# Editing an antibody Fv against the PCI domain of COP9 signalosome subunit 9

A helix-borne phenylalanine, accompanied by a tryptophan and several acidic residues, marks the site addressed here on the PCI domain of COP9 signalosome complex subunit 9 from Eremothecium gossypii. The binder is an antibody Fv. All structures and outcomes below reflect how a computer model sees the interface, and none is a laboratory measurement.

Target sequence: EVLHAVLDPKAVHFKQFWLSSVDRDESELLEVLCFGNYGDLNAIQSCEEWKDAIESKLRTLTLLGLCEVPSELEYDQAMASCCIPDDVILEQRMVELQAQVHFQLDSVGRRIKVLR

Starting design: VH: QVQLQESGPELVKPGASVKISCKASGYDFTSYYMSWVKQSNGKSLEWIGIIRIGEDAANYNQKFKGKATLTVDQASSTAYMQLNSLTSEDSAVYYCVRSPRYSLDFEYWGQGTTLTVSS VL: DIVLTQSPSSIYASLGERVTLTCKASQDVSNYINWFQQKPGKSPKTLIYRTNNLQDGVPSRFSGGGSGQDYSLTISSLEFEDIGIYYCLQDKYYPPTFGGGTRLEIK

The predicted pose of the binder on its target:
Amino acid sequence: EVLHAVLDPKAVHFKQFWLSSVDRDESELLEVLCFGNYGDLNAIQSCEEWKDAIESKLRTLTLLGLCEVPSELEYDQAMASCCIPDDVILEQRMVELQAQVHFQLDSVGRRIKVLR
Amino acid sequence: QVQLQESGPELVKPGASVKISCKASGYDFTSYYMSWVKQSNGKSLEWIGIIRIGEDAANYNQKFKGKATLTVDQASSTAYMQLNSLTSEDSAVYYCVRSPRYSLDFEYWGQGTTLTVSS
Amino acid sequence: DIVLTQSPSSIYASLGERVTLTCKASQDVSNYINWFQQKPGKSPKTLIYRTNNLQDGVPSRFSGGGSGQDYSLTISSLEFEDIGIYYCLQDKYYPPTFGGGTRLEIK
């Protein structure tokens, strides 16, 4: 259930899983997914076989979180926070978030303008 | 040198409420969680709940839902537990316990607050 | 809720003796058993986490073991400072639950 949502690239809401979890390994994963960011990846000590999928999900969730407050986000900040190696990959991940965040990409200025 | 300093002993009447404090020092208060544990008759230990200080979100043992309310004051680095509708069964020593972020591990314990509920 | 049954309820042992305490869970807790020591008049202190991992600062005479539903804490050579009550805790399932404790005293 939770792992299916981790594997689904469009799933970004984990709070309902967190509210119903009674298993410690699942709860620790959900704590990080709901309240953490990419830098907290190593706090998840279970589910080693799924670590790549969890890592990718944390990048997505962290990027979404960076868009919540500022009206403008520098590529360098987003890339450092999410460990994203180049502009093209960052831009591809932003496109995947179009259902959750309205934005404009300034590829020359290397900024993401968050519209709402 | 992590320190958790709990408020002093309480003697209260049945039906009243009490608010126990736990003042934290020696670490970044908002980067950790705080659990509360009840010890009855000097022996029986029960987990009451945990509060996520940075998120102001608490989870409770179902046995203590409605009995206990966990809150924090981030400005004073103090966690609180309010106990309502007190009965003699609430007489116990209550501990605050620091937990790592994202975890239920019991790292450091306060000295305990003795609550006596007596008519 | 998971019930942890600790036995024996009390142990009277001599200095230097090997002492073993047991903790039986009402269902499989997958090695999520922790052990705490509470000395007289003090707060509990963690000794062992995740069945057999010694907490930093805990003397090497303490060790833990077991699996499934059956777990143990062993003190290889009892010392005077080991007097107190020992609790097991499972934290595999919410709510985490404690055993009733084993009181350890010197003969």

Heavy- and light-chain residues carry the prefixes H: and L:, target residues carry none, and numbering is sequential along each chain. In the starting model, the heavy chain meets W18 and the stretch from E31 to A43, including the phenylalanine F35. The light chain meets V22 through D25, and both chains reach R24. Each round edits the template, the best design so far, and is compared with it.

Round 1. H:S31D alters a CDR-H1 serine that has no lasting contact with the target. As a result of the edit, predicted affinity holds. The aspartate also finds no partner, so the added charge probably lies too far away to matter. The template is unchanged.

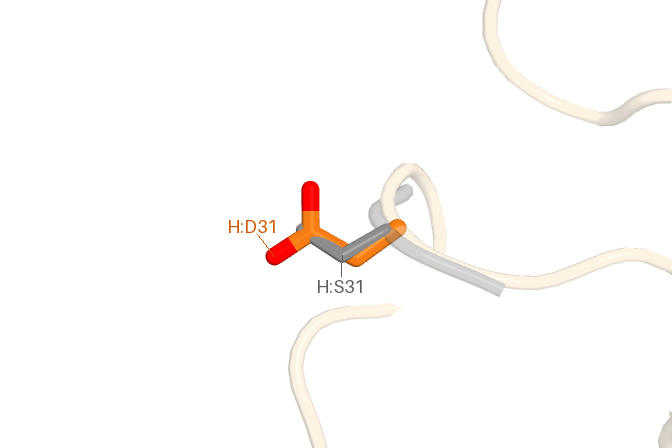
H:S31D, with no target residue near enough to draw; close-ups show the old side chain in gray, the new one in orange and target residues in blue. The close-ups each come from a single predicted structure, whose polar contacts are dashed; the description keeps to bonds found in a majority of the models.

Round 2. H:Y33V/L:Y94D replaces the CDR-H1 tyrosine that hydrogen-bonds to E31 and the CDR-L3 tyrosine that rests against V22 and shares a backbone hydrogen bond with it. The computed outcome for engagement of the target is a loss, and the pair is dropped. The variant cannot be placed reliably on the target. Valine offers E31 no hydrogen bond and aspartate is a poor neighbor for nonpolar V22, but either edit could be responsible.

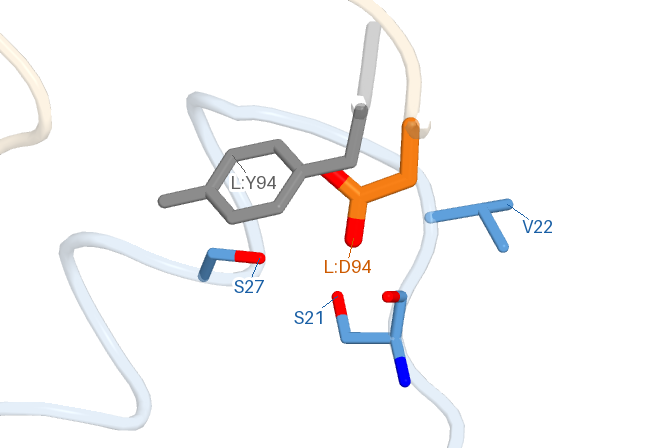
L:Y94D with target residues S21, V22 and S27.

Round 3. H:Y102V changes a CDR-H3 tyrosine that lies against E31, V32, F35, G36, D40 and A43 and hydrogen-bonds to D40. The change decreases the binder's predicted affinity and is not kept. No dependable binding geometry emerges, plausibly because a short, branched side chain cannot cover the broad surface under the ring.

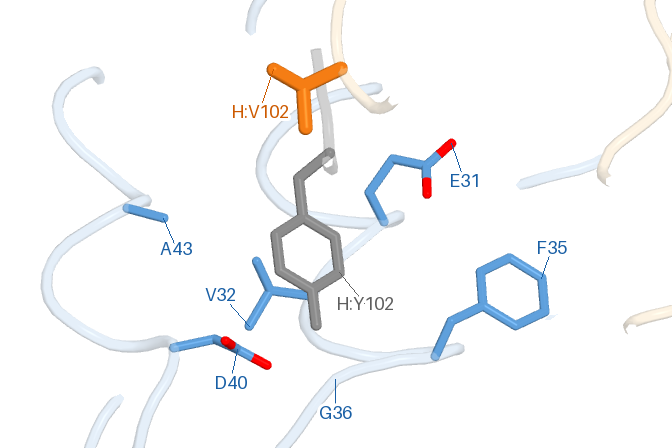
H:Y102V with target residues E31, V32, F35, G36, D40 and A43.

Round 4. L:Y93I substitutes a CDR-L3 tyrosine that only grazes V22. The variant is predicted to bind the target better and becomes the template. The isoleucine brushes V22 and D23, contacts too marginal to explain the gain.

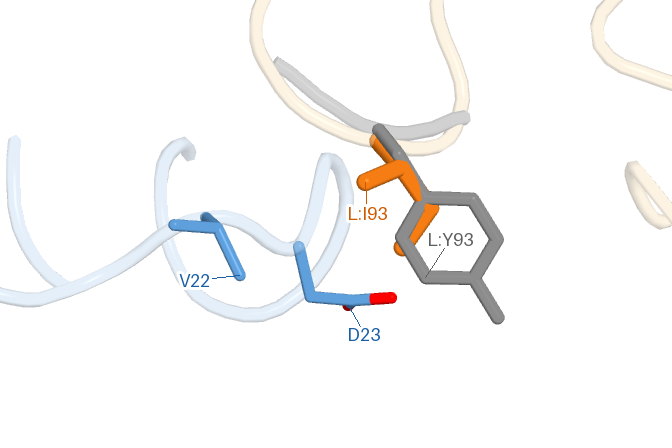
L:Y93I with target residues V22 and D23.

Round 5. H:E55Q removes the charge from a CDR-H2 glutamate that leans on F35. The variant's modelled affinity is maintained, and the template keeps its glutamate. Glutamine, similar in size and shape, makes the same contact, which suggests that the negative charge is dispensable.

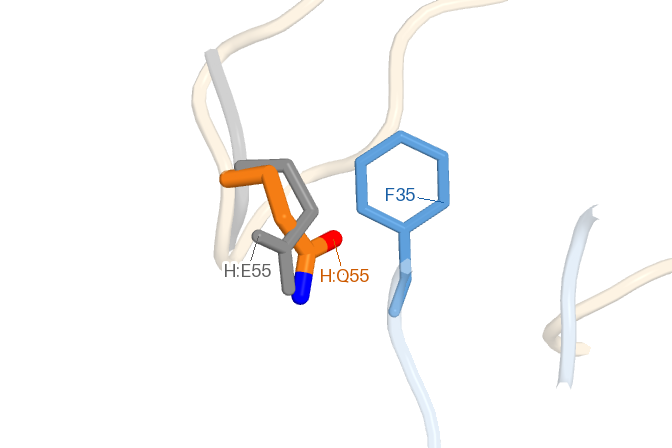
H:E55Q with target residue F35.

Round 6. H:E55R/L:K92S changes that glutamate together with a CDR-L3 lysine, which forms salt bridges with D23 and D25 and a backbone hydrogen bond with R24. This variant is predicted to be a much weaker binder than the template and is discarded. Its position on the target is uncertain. Serine cannot supply the salt bridges and arginine reverses a charge beside F35, but this round does not separate their effects.

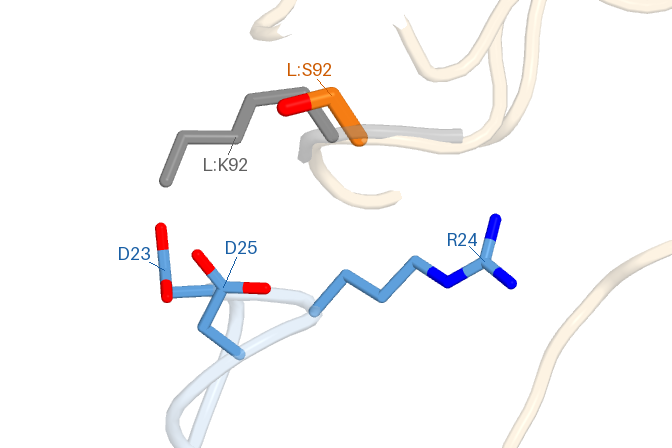
L:K92S with target residues D23, R24 and D25.

Round 7. H:Y33F/H:A57V removes the hydroxyl that bonds to E31 and enlarges a CDR-H2 alanine that just reaches W18. As a result, computed affinity decreases, and neither edit is retained. H:F33 only skims E31, while H:V57 settles against W18 and H:S103 gains a hydrogen bond to R24. H:R52 and H:Y102 both lose touch with F35, and H:Y102 also leaves G36. The lost hydrogen bond and looser fit may outweigh the new contacts, though neither edit can be singled out.

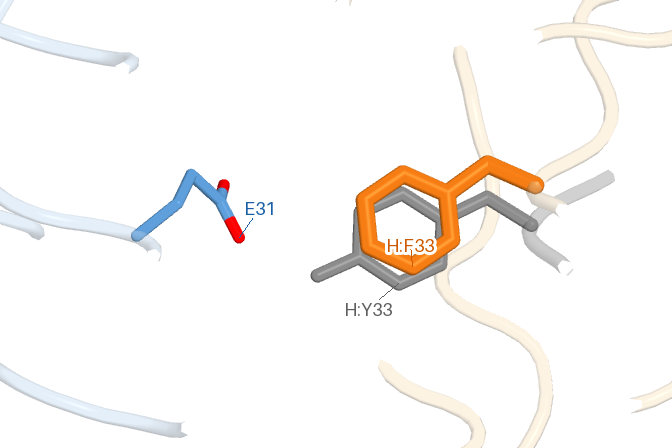
H:Y33F with target residue E31.

Round 8. H:R101H/L:D91E alters a CDR-H3 arginine, in only glancing contact with F35 in this template, and a CDR-L3 aspartate that forms a salt bridge with R24. The predicted outcome for engagement is a loss, so the template stands. L:E91 preserves the bridge, but H:H101 makes no persistent contact. H:R52 no longer nestles against E31, and H:Y102 withdraws from F35 and G36. Either edit might shift the heavy-chain loops in this way.

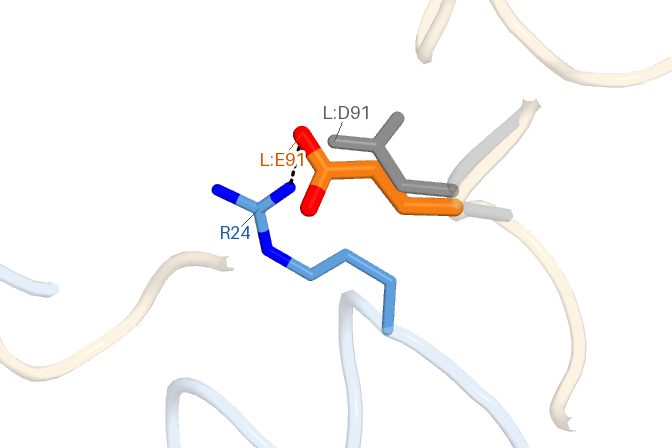
L:D91E with target residue R24.

Round 9. L:Y32N replaces the CDR-L1 tyrosine that lies against R24 and D25 and hydrogen-bonds to D25. The change decreases the binder's expected affinity and is set aside. The model finds no convincing arrangement of the complex. Asparagine can form hydrogen bonds, but it probably lacks the reach and flat surface needed to serve both target residues.

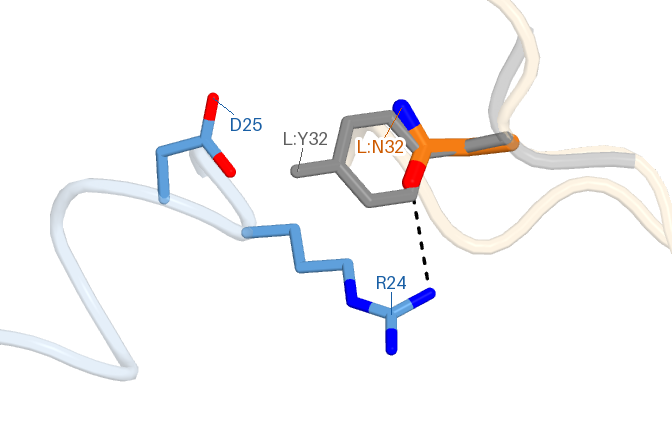
L:Y32N with target residues R24 and D25.

Round 10. H:Y33W exchanges the tyrosine bonded to E31 for a larger aromatic residue. The variant is predicted to bind the target worse and is not carried forward. Its placement is unreliable, so no new contacts can be assigned. The indole may be too bulky, or may hold its hydrogen-bond donor in the wrong place for E31.

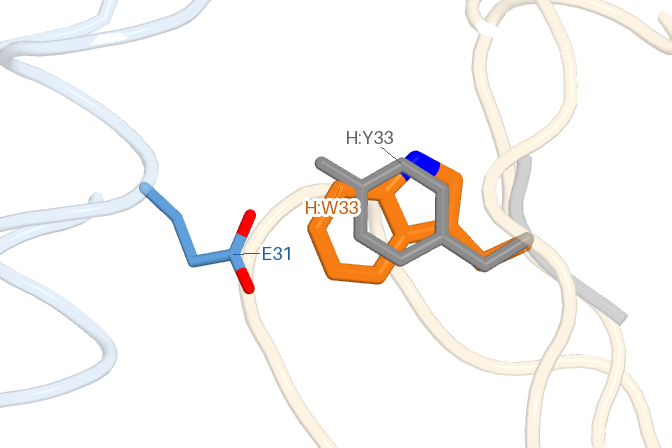
H:Y33W with target residue E31.

Round 11. H:Y102H changes the tyrosine that, in this template, covers E31, V32, F35, G36 and D40 and hydrogen-bonds to D40. The variant's computed affinity decreases, and the tyrosine stays. Histidine touches E31, V32 and A43 but misses F35, G36 and D40. A smaller, more polar ring appears to fill this partly nonpolar patch less well.

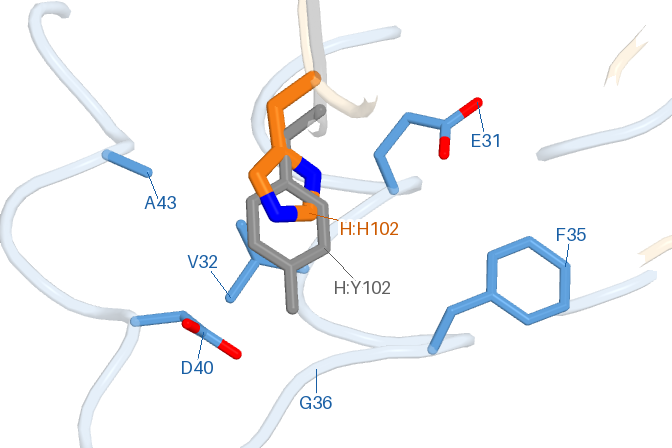
H:Y102H with target residues E31, V32, F35, G36, D40 and A43.

Round 12. H:Y33I puts an aliphatic side chain in place of the tyrosine that bonds to E31. This variant is modelled as a weaker binder than the template and is dropped. Isoleucine makes no sustained contact, and H:Y102 loses its hold on F35. A side chain with no polar group seems ill suited to facing the E31 carboxylate.

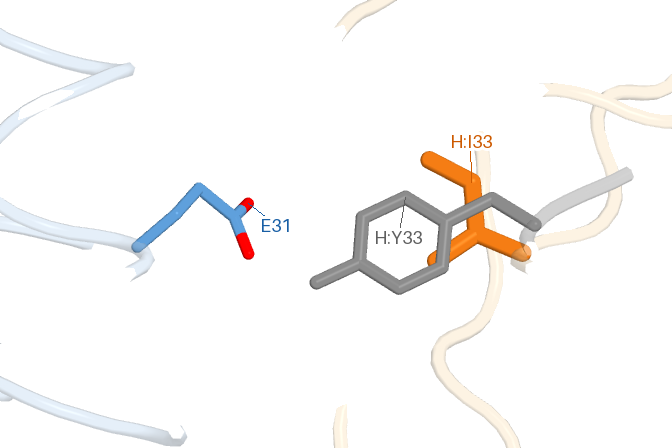
H:Y33I with target residue E31.

Round 13. H:Y102F removes the hydroxyl bonded to D40 from the ring that spans E31, V32, F35, G36 and D40. As a result, predicted affinity increases, and the edit enters the template. Phenylalanine covers the same residues, as well as A43, without the hydrogen bond. Taken with the valine and histidine variants, this suggests that the patch rewards a large hydrophobic ring. An exposed aspartate can bond to water instead, so the hydroxyl may have contributed little.

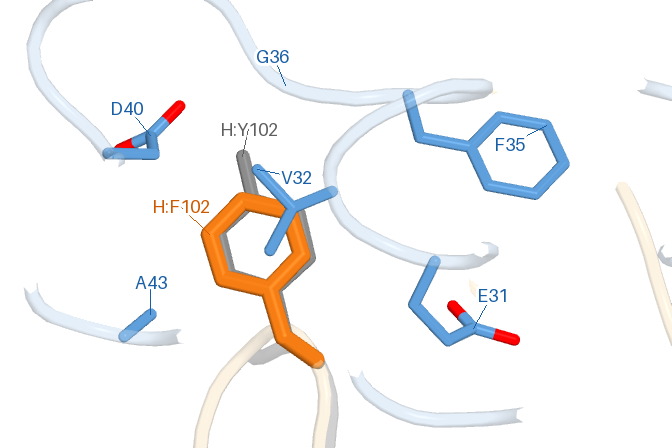
H:Y102F with target residues E31, V32, F35, G36, D40 and A43.

Round 14. H:R52I replaces a CDR-H2 arginine that lies against W18 and F35 and forms a salt bridge with E31. The computed outcome for engagement is essentially no change, and the template retains arginine. Isoleucine keeps both aromatic contacts and H:A57 now meets W18, while the salt bridge and the hydrogen bond from H:Y33 to E31 disappear. Nonpolar contact may offset these losses, so the bonds to E31 do not appear indispensable in every setting.

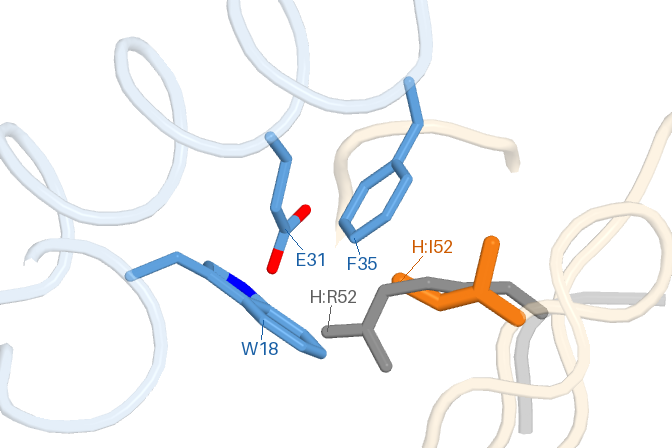
H:R52I with target residues W18, E31 and F35.

Round 15. H:A57L/H:L104Y alters a CDR-H2 alanine and a CDR-H3 leucine, neither in stable contact with the target in this template. The change increases the binder's predicted affinity, and both edits are carried forward. H:L57 fits against W18 and F35, whereas H:Y104 has no consistent partner. Hydrophobic contact with the aromatic pair is a plausible cause, but neither edit is tested alone.

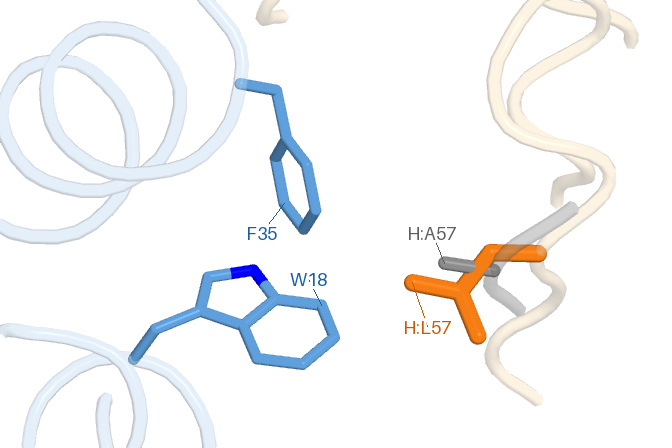
H:A57L with target residues W18 and F35.

Round 16. H:Y33K substitutes lysine for the tyrosine that hydrogen-bonds to E31. The variant is expected to bind the target better and becomes the template. The lysine runs alongside E31 and forms a salt bridge with it. H:R52 also closes against E31, and H:Y104 now reaches R24 and S27. A slender, flexible side chain with a positive tip probably complements the glutamate in a way that valine, phenylalanine, tryptophan and isoleucine cannot.

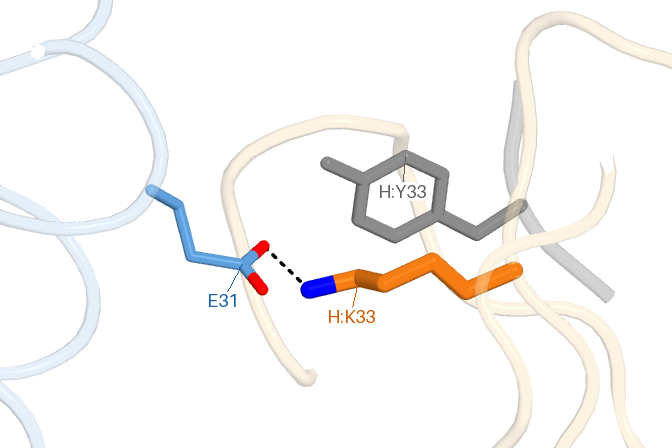
H:Y33K with target residue E31.

Round 17. H:E55R reverses the charge of the glutamate resting on F35. The variant's predicted affinity decreases sharply, and the edit is rejected. Arginine still touches F35 and H:S103 gains contact with E28, but H:K33 and H:R52 fit less closely against E31, and H:Y104 leaves E28. Since glutamine is tolerated, the likely problem is added bulk or positive charge near H:R52. This edit may also account for much of the loss in round 6, although the template differs, so the cost of L:K92S remains unknown.

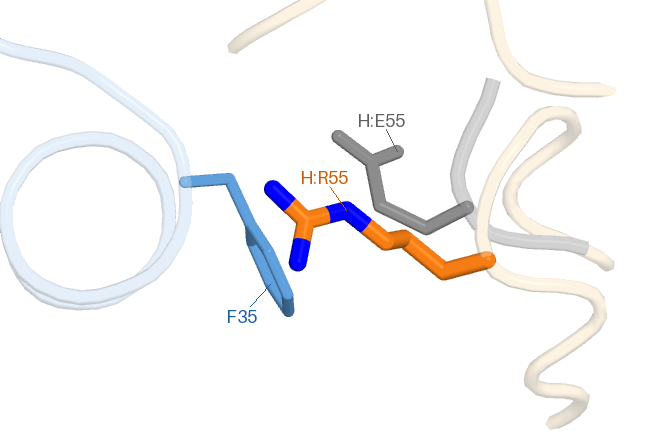
H:E55R with target residue F35.

The best design is the round 16 variant, which carries H:Y33K/H:A57L/H:Y102F/H:L104Y/L:Y93I. It is predicted to bind far better than the starting design, and its modelled interface is of moderate confidence.

Final design: VH: QVQLQESGPELVKPGASVKISCKASGYDFTSYKMSWVKQSNGKSLEWIGIIRIGEDLANYNQKFKGKATLTVDQASSTAYMQLNSLTSEDSAVYYCVRSPRFSYDFEYWGQGTTLTVSS VL: DIVLTQSPSSIYASLGERVTLTCKASQDVSNYINWFQQKPGKSPKTLIYRTNNLQDGVPSRFSGGGSGQDYSLTISSLEFEDIGIYYCLQDKIYPPTFGGGTRLEIK

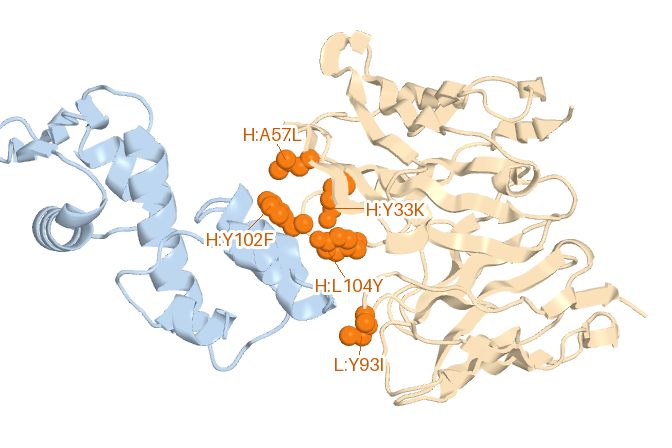
The whole final complex, with the target in pale blue, the binder in pale orange and the side chains that differ from the start as orange spheres.

Against this target, the predictions favor hydrophobic cover around F35 and positive charge facing E31. H:102 does best with phenylalanine, spread across the patch from E31 to A43, and H:33 with lysine. W18 and F35 accept arginine or isoleucine at H:52 and leucine at H:57. That leucine is supported only jointly with H:Y104, which in the final model lies along R24, S27, E28 and E31 and hydrogen-bonds to E31.

From V22 to D25, the predictions favor keeping tyrosine at L:32 and using isoleucine at L:93, the latter for no clear structural reason. The final model also pairs R24 with H:D105 and L:D91, D23 and D25 with L:K92, and V22 with L:Y94, although none of these binder residues is tested alone. The substitutions to avoid, on the computed evidence, are smaller or more polar side chains at H:102, nonpolar or oversized ones at H:33, asparagine at L:32 and especially arginine at H:55, where glutamate or glutamine serves about equally well.